Designing a minibinder against a DUF211 domain-containing protein

The target is a DUF211 domain-containing protein.

Target sequence: MARGIRLLVLDVLKPHQPMVTDLALGLSELEGVDGVNITLVEIDKETENVKITIMGDNLDYEEIVRTIEEFGGVVHSIDMVAAGKRIIEEEETPQDKLEEY

Starting binder: MRRKYSEAELEHYVYLLEQQIEETEERLANAGEEEAEHVAQLLEQLITMYDYFKRLYEEVLAAQ

Folding the sequences together gives this model.
């Protein structure tokens, strides 16, 4: 059933063209991808900083990066990854006490 | 107005873009005719972003 990498959240620097709509569609066509969200975080003179959230099953990180690179983007960080049968939320389990952040 | 990028962020962006440019230059050197135009466009875009961040980085260093 669901296995491998199922969620990736990436911070990406990209040129203004091609637009985020083209990138989202290109990523959505990759094997294993169920959905793509691209949120524009910052626009600058020559660049855009975007957050790309990808959900699916058995996601191929290297293929995703190569696709981003074909659209001129550069991945500068992985903010989140979830793998396995269950996605574990950032909050601890109900049995754990919250500690200060 | 406040600066959008920290010195550390600029240094990191410049580093990443340098690495991607190097890889893309190597890819272009090995590209066939049909692929070469696309790779050259990628390289041009990377260099544009690099020049922008490199200028910002140098400005931050000079202001210290």
């Amino acid at each position: 059933m669901a296995r491998g990498i199922r969620l990736l959240v990436l911070d990406v620097l990209k040129p203004h063209q091609p637009m985020v709509t083209d990138l989202a569609l290109g990523l959505s066509e990759l094997e294993g991808v169920d959905g793509v969200n691209i949120t524009l975080v910052e626009i600058d003179k020559e660049t855009e900083n975007v957050k790309i959230t990808i959900m699916g099953d058995n996601l191929d990180y290297e293929e995703i990066v190569r696709t981003i690179e074909e659209f001129g983007g550069v991945v500068h960080s992985i903010d989140m990854v979830a793998a396995g049968k269950r996605i574990i939320e950032e909050e601890e389990t109900p049995q754990d006490k919250l500690e200060e952040y | 107005m406040r600066r959008k990028y920290s010195e550390a962020e600029l240094e990191h962006y410049v580093y990443l873009l340098e690495q991607q440019i190097e890889e893309t230059e190597e890819r272009l050197a090995n590209a066939g005719e049909e692929e070469a135009e696309h790779v050259a466009q990628l390289l041009e875009q990377l260099i544009t972003m690099y020049d922008y961040f490199k200028r910002l980085y140098e400005e931050v260093l000079a202001a210290q």

All structures and binding outcomes here are computed, and none comes from an experiment.

Step 1. The binder takes Lys4→Arg + Tyr13→Leu. Lys4, in the opening loop, forms salt bridges with target Glu42 and Asp44, while Tyr13, on helix 1, rests against target His76. The variant is predicted to bind much worse. No reliable complex emerges, so the loss cannot be traced to either mutation.

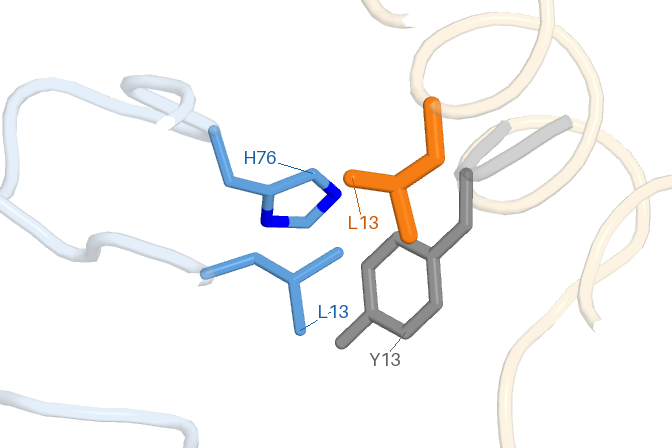
Tyr13→Leu near target Leu13 and His76, with the old side chain gray, the new one orange and target residues blue. Throughout, dashed lines are the polar contacts of just the one model drawn; the discussion ignores those that don't recur across predictions.

Step 2. Leu46→Met changes a helix 2 residue that grazes target Gly72 and Val74. Predicted binding is worse. Methionine keeps no consistent hold on the target, suggesting that compact, branched leucine fits here better than a longer, more flexible chain.

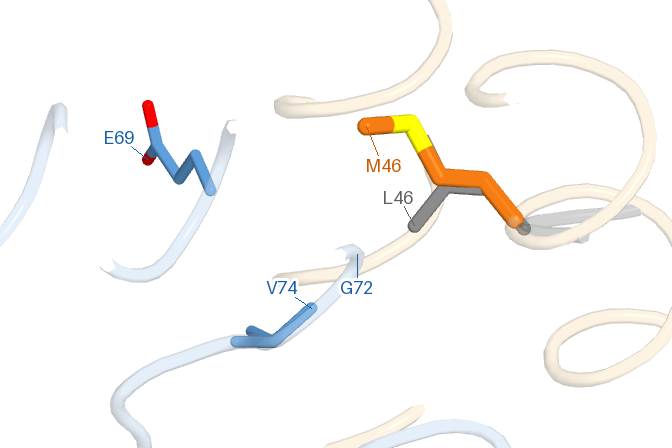
Leu46→Met with target Glu69, Gly72 and Val74.

Step 3. Gln45→Asn + Phe53→Ile alters helix 2. Gln45 lies against target Pro15 and hydrogen-bonds to the backbone of target Gln17, and Phe53 meets target Leu13 and Thr47. This design is predicted to bind better and becomes the parent. Both smaller side chains keep those contacts, and binder His12 gains a hydrogen bond to target His76. Less bulk may let the helices settle more closely, though neither mutation can be credited alone.

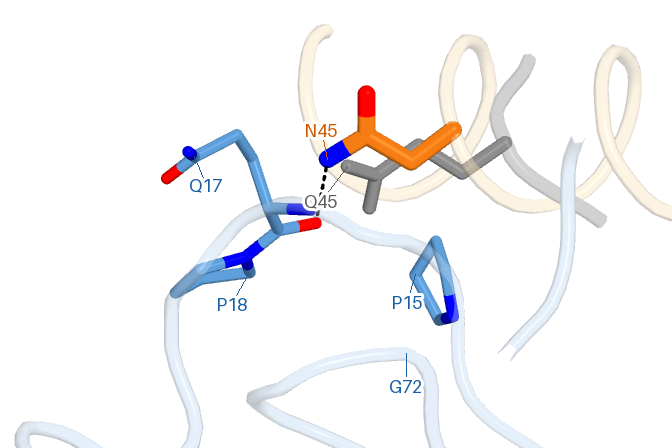
Gln45→Asn with target Pro15, Gln17, Pro18 and Gly72.

Step 4. Next comes His12→Arg + Leu42→Pro. His12, on helix 1, hydrogen-bonds to target His76, and Leu42, on helix 2, skims target Glu69 through Gly72. The pair is predicted to bind much worse. Arg12 touches His76 without the hydrogen bond. Pro42 meets target Glu70, but binder Arg27 and His38 lose their bonds to it. Proline may distort the helix, although either mutation could be responsible.

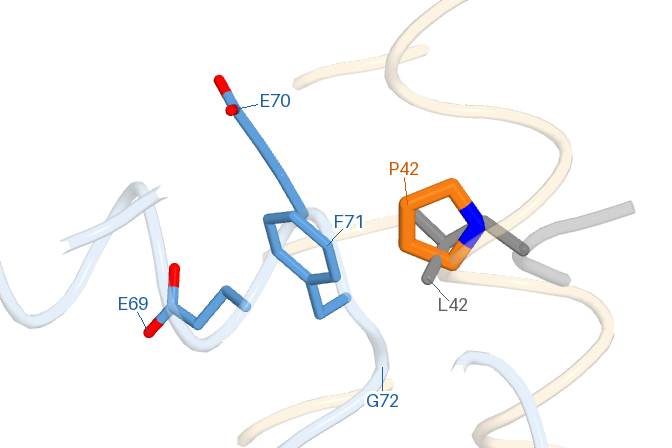
Leu42→Pro with target Glu69, Glu70, Phe71 and Gly72.

Step 5. His38→Phe replaces a helix 2 residue that hydrogen-bonds to target Glu70. The result is predicted to bind worse. Phenylalanine only brushes target Pro18 and Glu70, and binder Arg27 loses its salt bridge. A ring with no hydrogen-bond donor is probably a poor partner for this carboxylate.

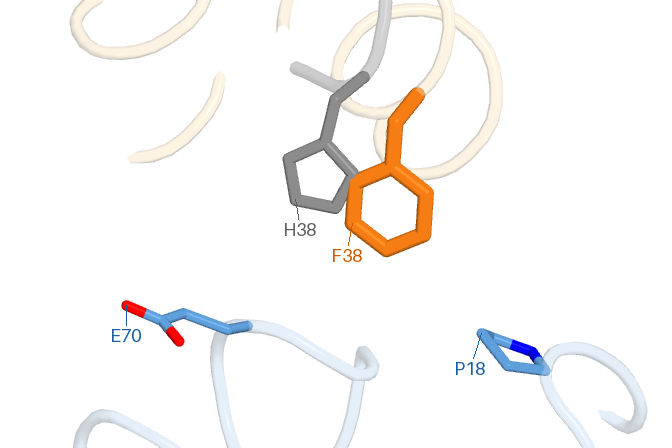
His38→Phe with target Pro18 and Glu70.

Step 6. Tyr13→Asn + Arg27→Tyr changes helix 1. In the parent, Tyr13 touches target Leu13 and His76 and hydrogen-bonds to target Asn49, while Arg27 pairs with target Glu70. Binding is predicted to be much worse. The binder finds no dependable placement, leaving open whether the loss of the ring, the charge or both is the cause.

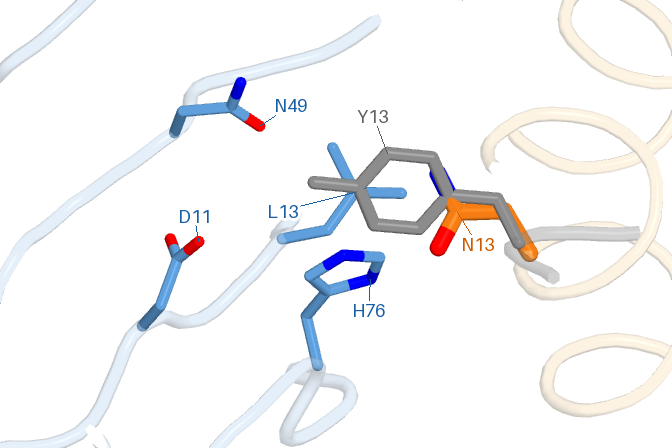
Tyr13→Asn with target Asp11, Leu13, Asn49 and His76.

Step 7. Arg27→Lys swaps the helix 1 residue that forms a salt bridge with target Glu70. The variant is predicted to bind worse. Lysine keeps the positive charge but makes no lasting contact. Arginine's longer reach and broad guanidinium group probably matter here.

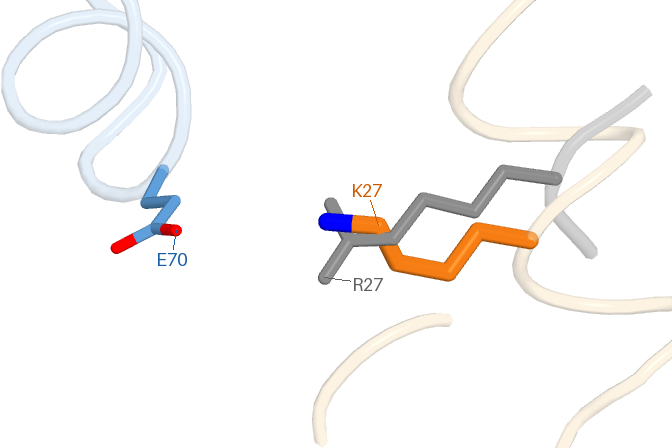
Arg27→Lys with target Glu70.

Step 8. Lys4→Pro replaces the loop lysine paired with target Glu42 and Asp44. Predicted binding is about the same, and the parent is kept. Proline does not engage the target, but binder Arg2 now reaches Glu42. The lysine's salt bridges may be worth little, or a neighbor may compensate.

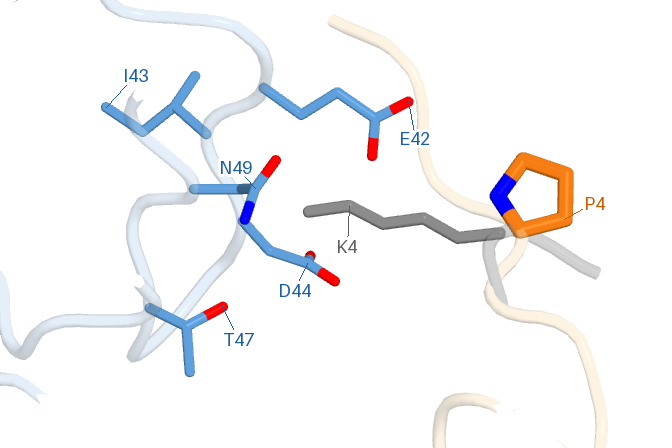
Lys4→Pro with target Glu42, Ile43 and Asp44.

Step 9. Gln20→Arg changes a helix 1 residue that lies against target Glu69 and hydrogen-bonds to the backbone of target Gly73. The design is predicted to bind better, so Arg20 is carried forward. Arginine gives up the backbone bond but stays against Glu69 and adds a salt bridge to it. Matching this acidic spot with a positive charge likely explains the gain.

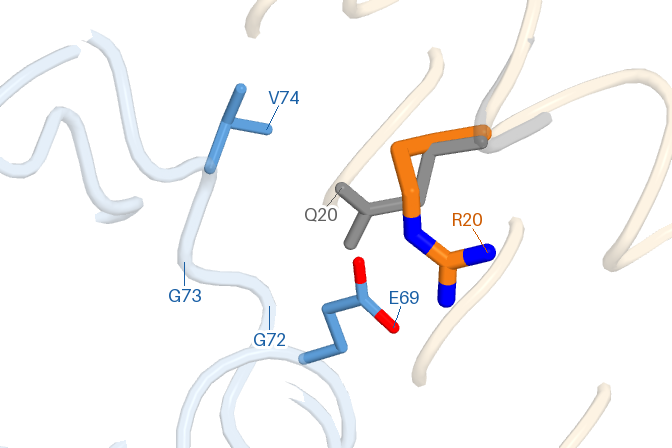
Gln20→Arg with target Glu69, Gly73 and Val74.

Step 10. Leu16→Gln + Leu42→Gln alters both helices. Leu16, on helix 1, sits against target Val74, and Leu42 lightly touches target Glu69, Glu70 and Gly72. The variant is predicted to bind much worse. Gln16 still meets Val74 and Gln42 hydrogen-bonds to the Glu70 backbone, but binder His12 leaves target His76. Either leucine may supply nonpolar packing that an amide cannot replace.

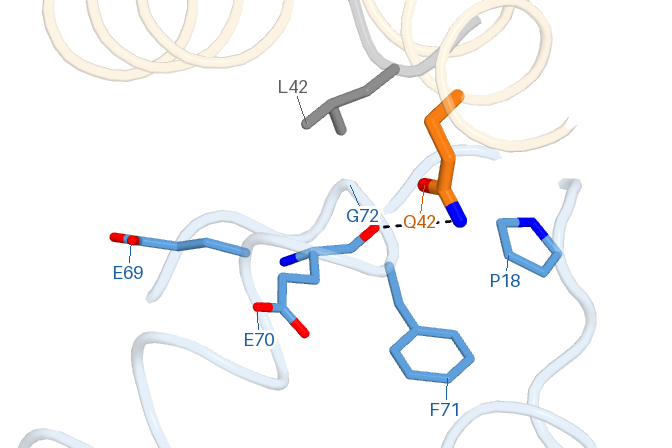
Leu42→Gln with target Pro18, Glu69, Glu70 and Gly72.

Step 11. In Arg20→Ala + Leu42→Tyr, the outgoing residues are the helix 1 partner of target Glu69 and the helix 2 leucine skirting target Glu70 and Gly72. Much worse binding is predicted. The complex is too uncertain for its contacts to be read. Alanine cannot form a salt bridge and tyrosine may crowd the site, but their effects cannot be separated.

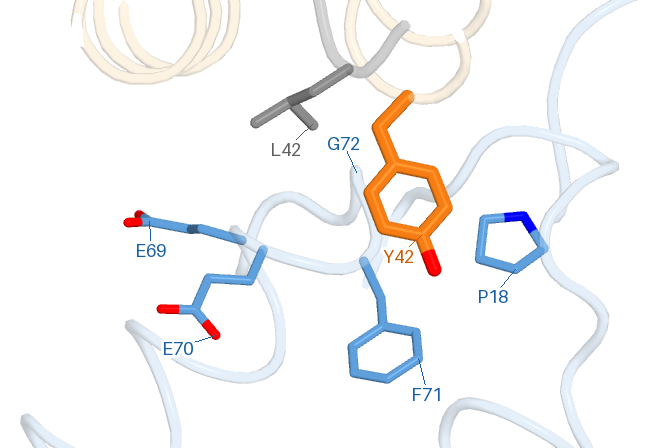
Leu42→Tyr with target Pro18, Glu69, Glu70 and Gly72.

Step 12. Tyr13→Leu + Leu42→Lys replaces the helix 1 ring that contacts target Leu13, Asn49 and His76, along with the helix 2 leucine near target Glu70. This pair is predicted to bind much worse. The new leucine keeps the Leu13 and His76 contacts but cannot hydrogen-bond to Asn49. Lys42 gains a salt bridge to Glu70, while binder His12 and His38 lose their hydrogen bonds. A new ion pair apparently cannot offset disruption of existing contacts.

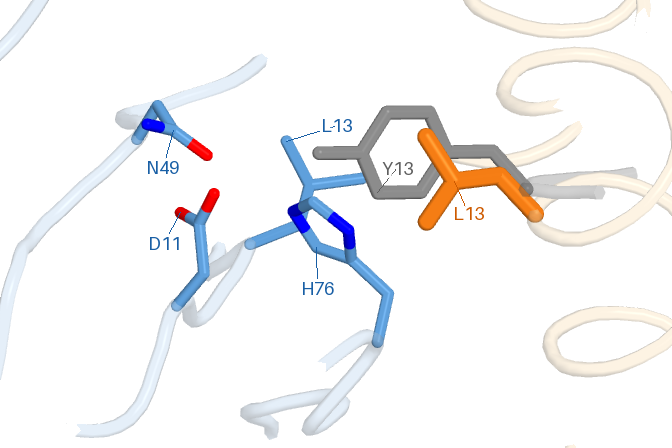
Tyr13→Leu with target Asp11, Leu13, Asn49 and His76.

Step 13. Arg20→Val changes only the helix 1 residue paired with target Glu69. Valine is predicted to bind much worse. It touches target Glu69 and Val74 but forms no salt bridge. Together with step 9, this suggests that the site prefers a long, polar side chain, ideally a positive one. Valine's low helix propensity may add to the cost.

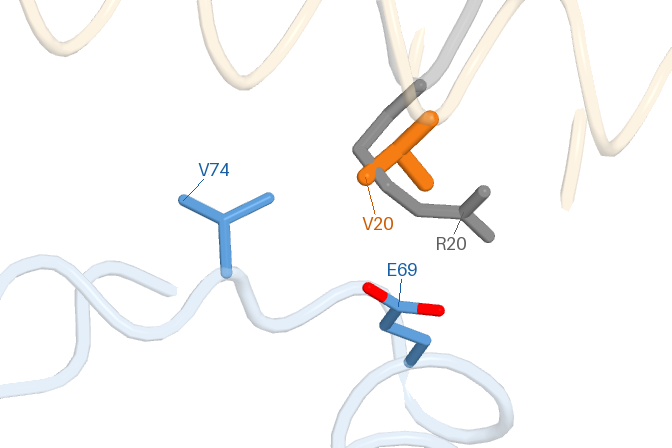
Arg20→Val with target Glu69 and Val74.

Step 14. Glu9→Arg changes a helix 1 residue with no regular partner on the target. The design is predicted to bind better and becomes the parent. Arg9 forms a salt bridge with target Asp11 and leans on target His76, although binder Tyr13 loses its hydrogen bond to target Asn49. Reversing the charge probably turns a repulsion near Asp11 into an attraction.

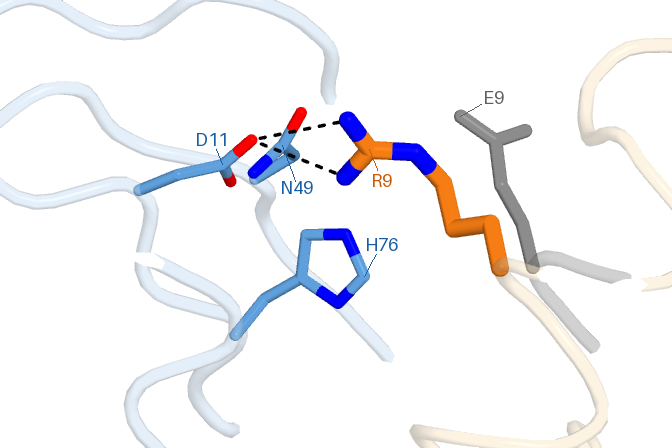
Glu9→Arg with target Asp11, Asn49 and His76.

Step 15. Met49→Leu + Tyr52→Ser alters helix 2. Met49 nestles against target Lys14, Pro15 and Thr47, while Tyr52 lies along target Asp44, Lys45 and Glu46 and hydrogen-bonds to Asp44. Predicted binding is much worse. Leu49 keeps methionine's contacts and adds target Leu13, but Ser52 reaches only Glu46. Losing the tyrosine's coverage of this loop is the likelier cause, though it is not tested alone.

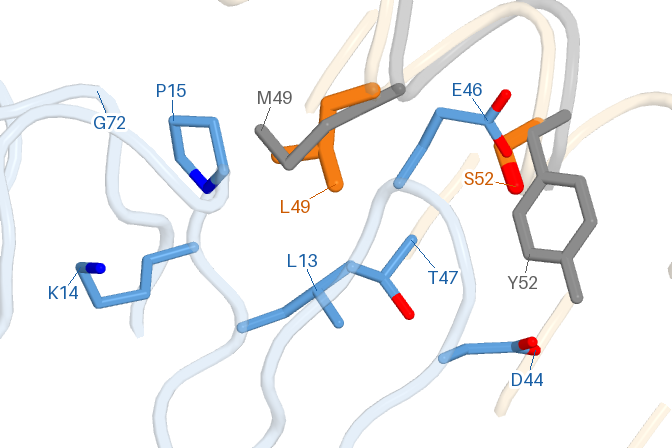
Met49→Leu + Tyr52→Ser with target Leu13, Lys14, Pro15, Asp44, Glu46 and Thr47.

Step 16. Lys4→Phe replaces the loop residue that forms salt bridges with target Glu42 and Asp44. The variant is predicted to bind about as well as the parent, which stays. Phenylalanine makes no persistent contact, and binder Arg3 pairs with Asp44 instead. As in step 8, a neighboring arginine seems able to stand in.

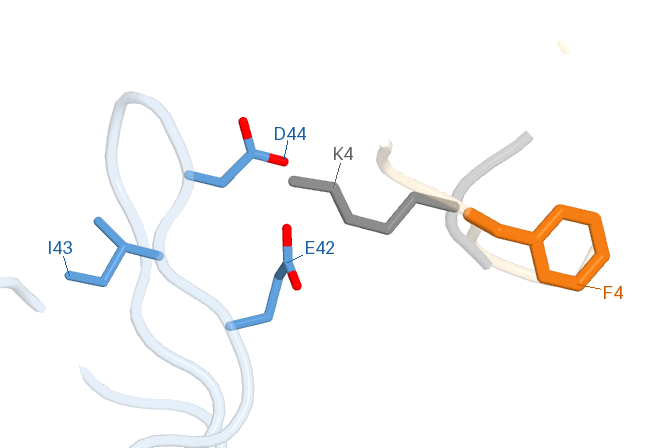
Lys4→Phe with target Glu42, Ile43 and Asp44.

Step 17. Tyr13→Lys + Asp51→Asn changes the helix 1 ring against target Leu13 and His76 and a helix 2 residue that makes no regular target contact. The pair is predicted to bind much worse. Lys13 keeps both contacts and hydrogen-bonds to target Asn49, Asn51 remains unengaged, and binder Arg9 slips off His76. The contacts do not clearly explain so large a drop, but a flexible chain may be a poor substitute for the ring.

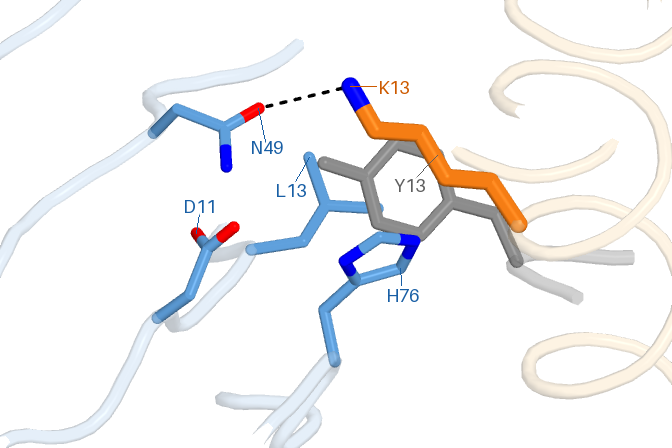
Tyr13→Lys with target Asp11, Leu13, Asn49 and His76.

The best design is the parent from step 14, carrying Glu9→Arg + Gln20→Arg + Gln45→Asn + Phe53→Ile. It is predicted to bind much better than the starting binder, with a confidently modelled interface.

Final binder: MRRKYSEARLEHYVYLLEQRIEETEERLANAGEEEAEHVAQLLENLITMYDYIKRLYEEVLAAQ

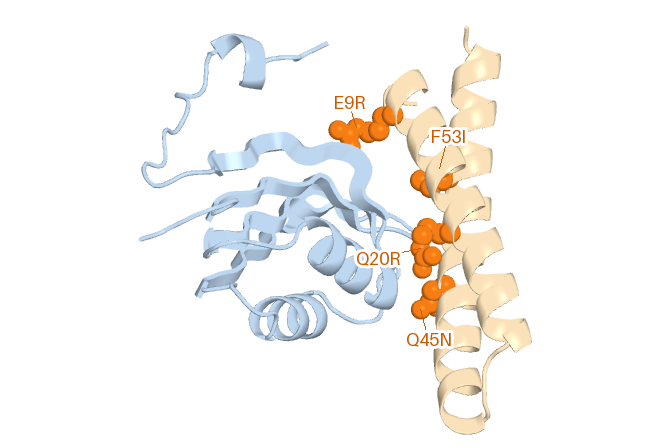
The final complex, with the target pale blue, the binder pale orange and side chains that differ from the start as orange spheres.

The predictions favor arginines along helix 1 facing the target's acidic residues: binder Arg9 at Asp11, Arg20 at Glu69 and Arg27 at Glu70. Arg20 still touches Glu69 in the final model, though its salt bridge is not evident there. Target Glu70 also favors a hydrogen-bond donor such as binder His38. Single mutations support each of these choices and argue against Val20, Lys27 and Phe38, as they do against methionine in place of binder Leu46 beside target Gly72.

Elsewhere, the favored design sets binder His12 and Tyr13 against target His76, Leu16 against Val74, Asn45 and Met49 against Pro15, Ile53 against Leu13 and Thr47, and Tyr52 along the Asp44 to Glu46 loop. This evidence is less direct because the mutations come in pairs. Still, every variant that replaces binder Tyr13 or Leu42 is predicted to bind much worse, so both are best kept, even though Leu42 hardly meets the target. Shrinking Tyr52 or putting proline in helix 2 also looks risky. Binder position 4 appears tolerant, with proline or phenylalanine leaving predicted binding about unchanged.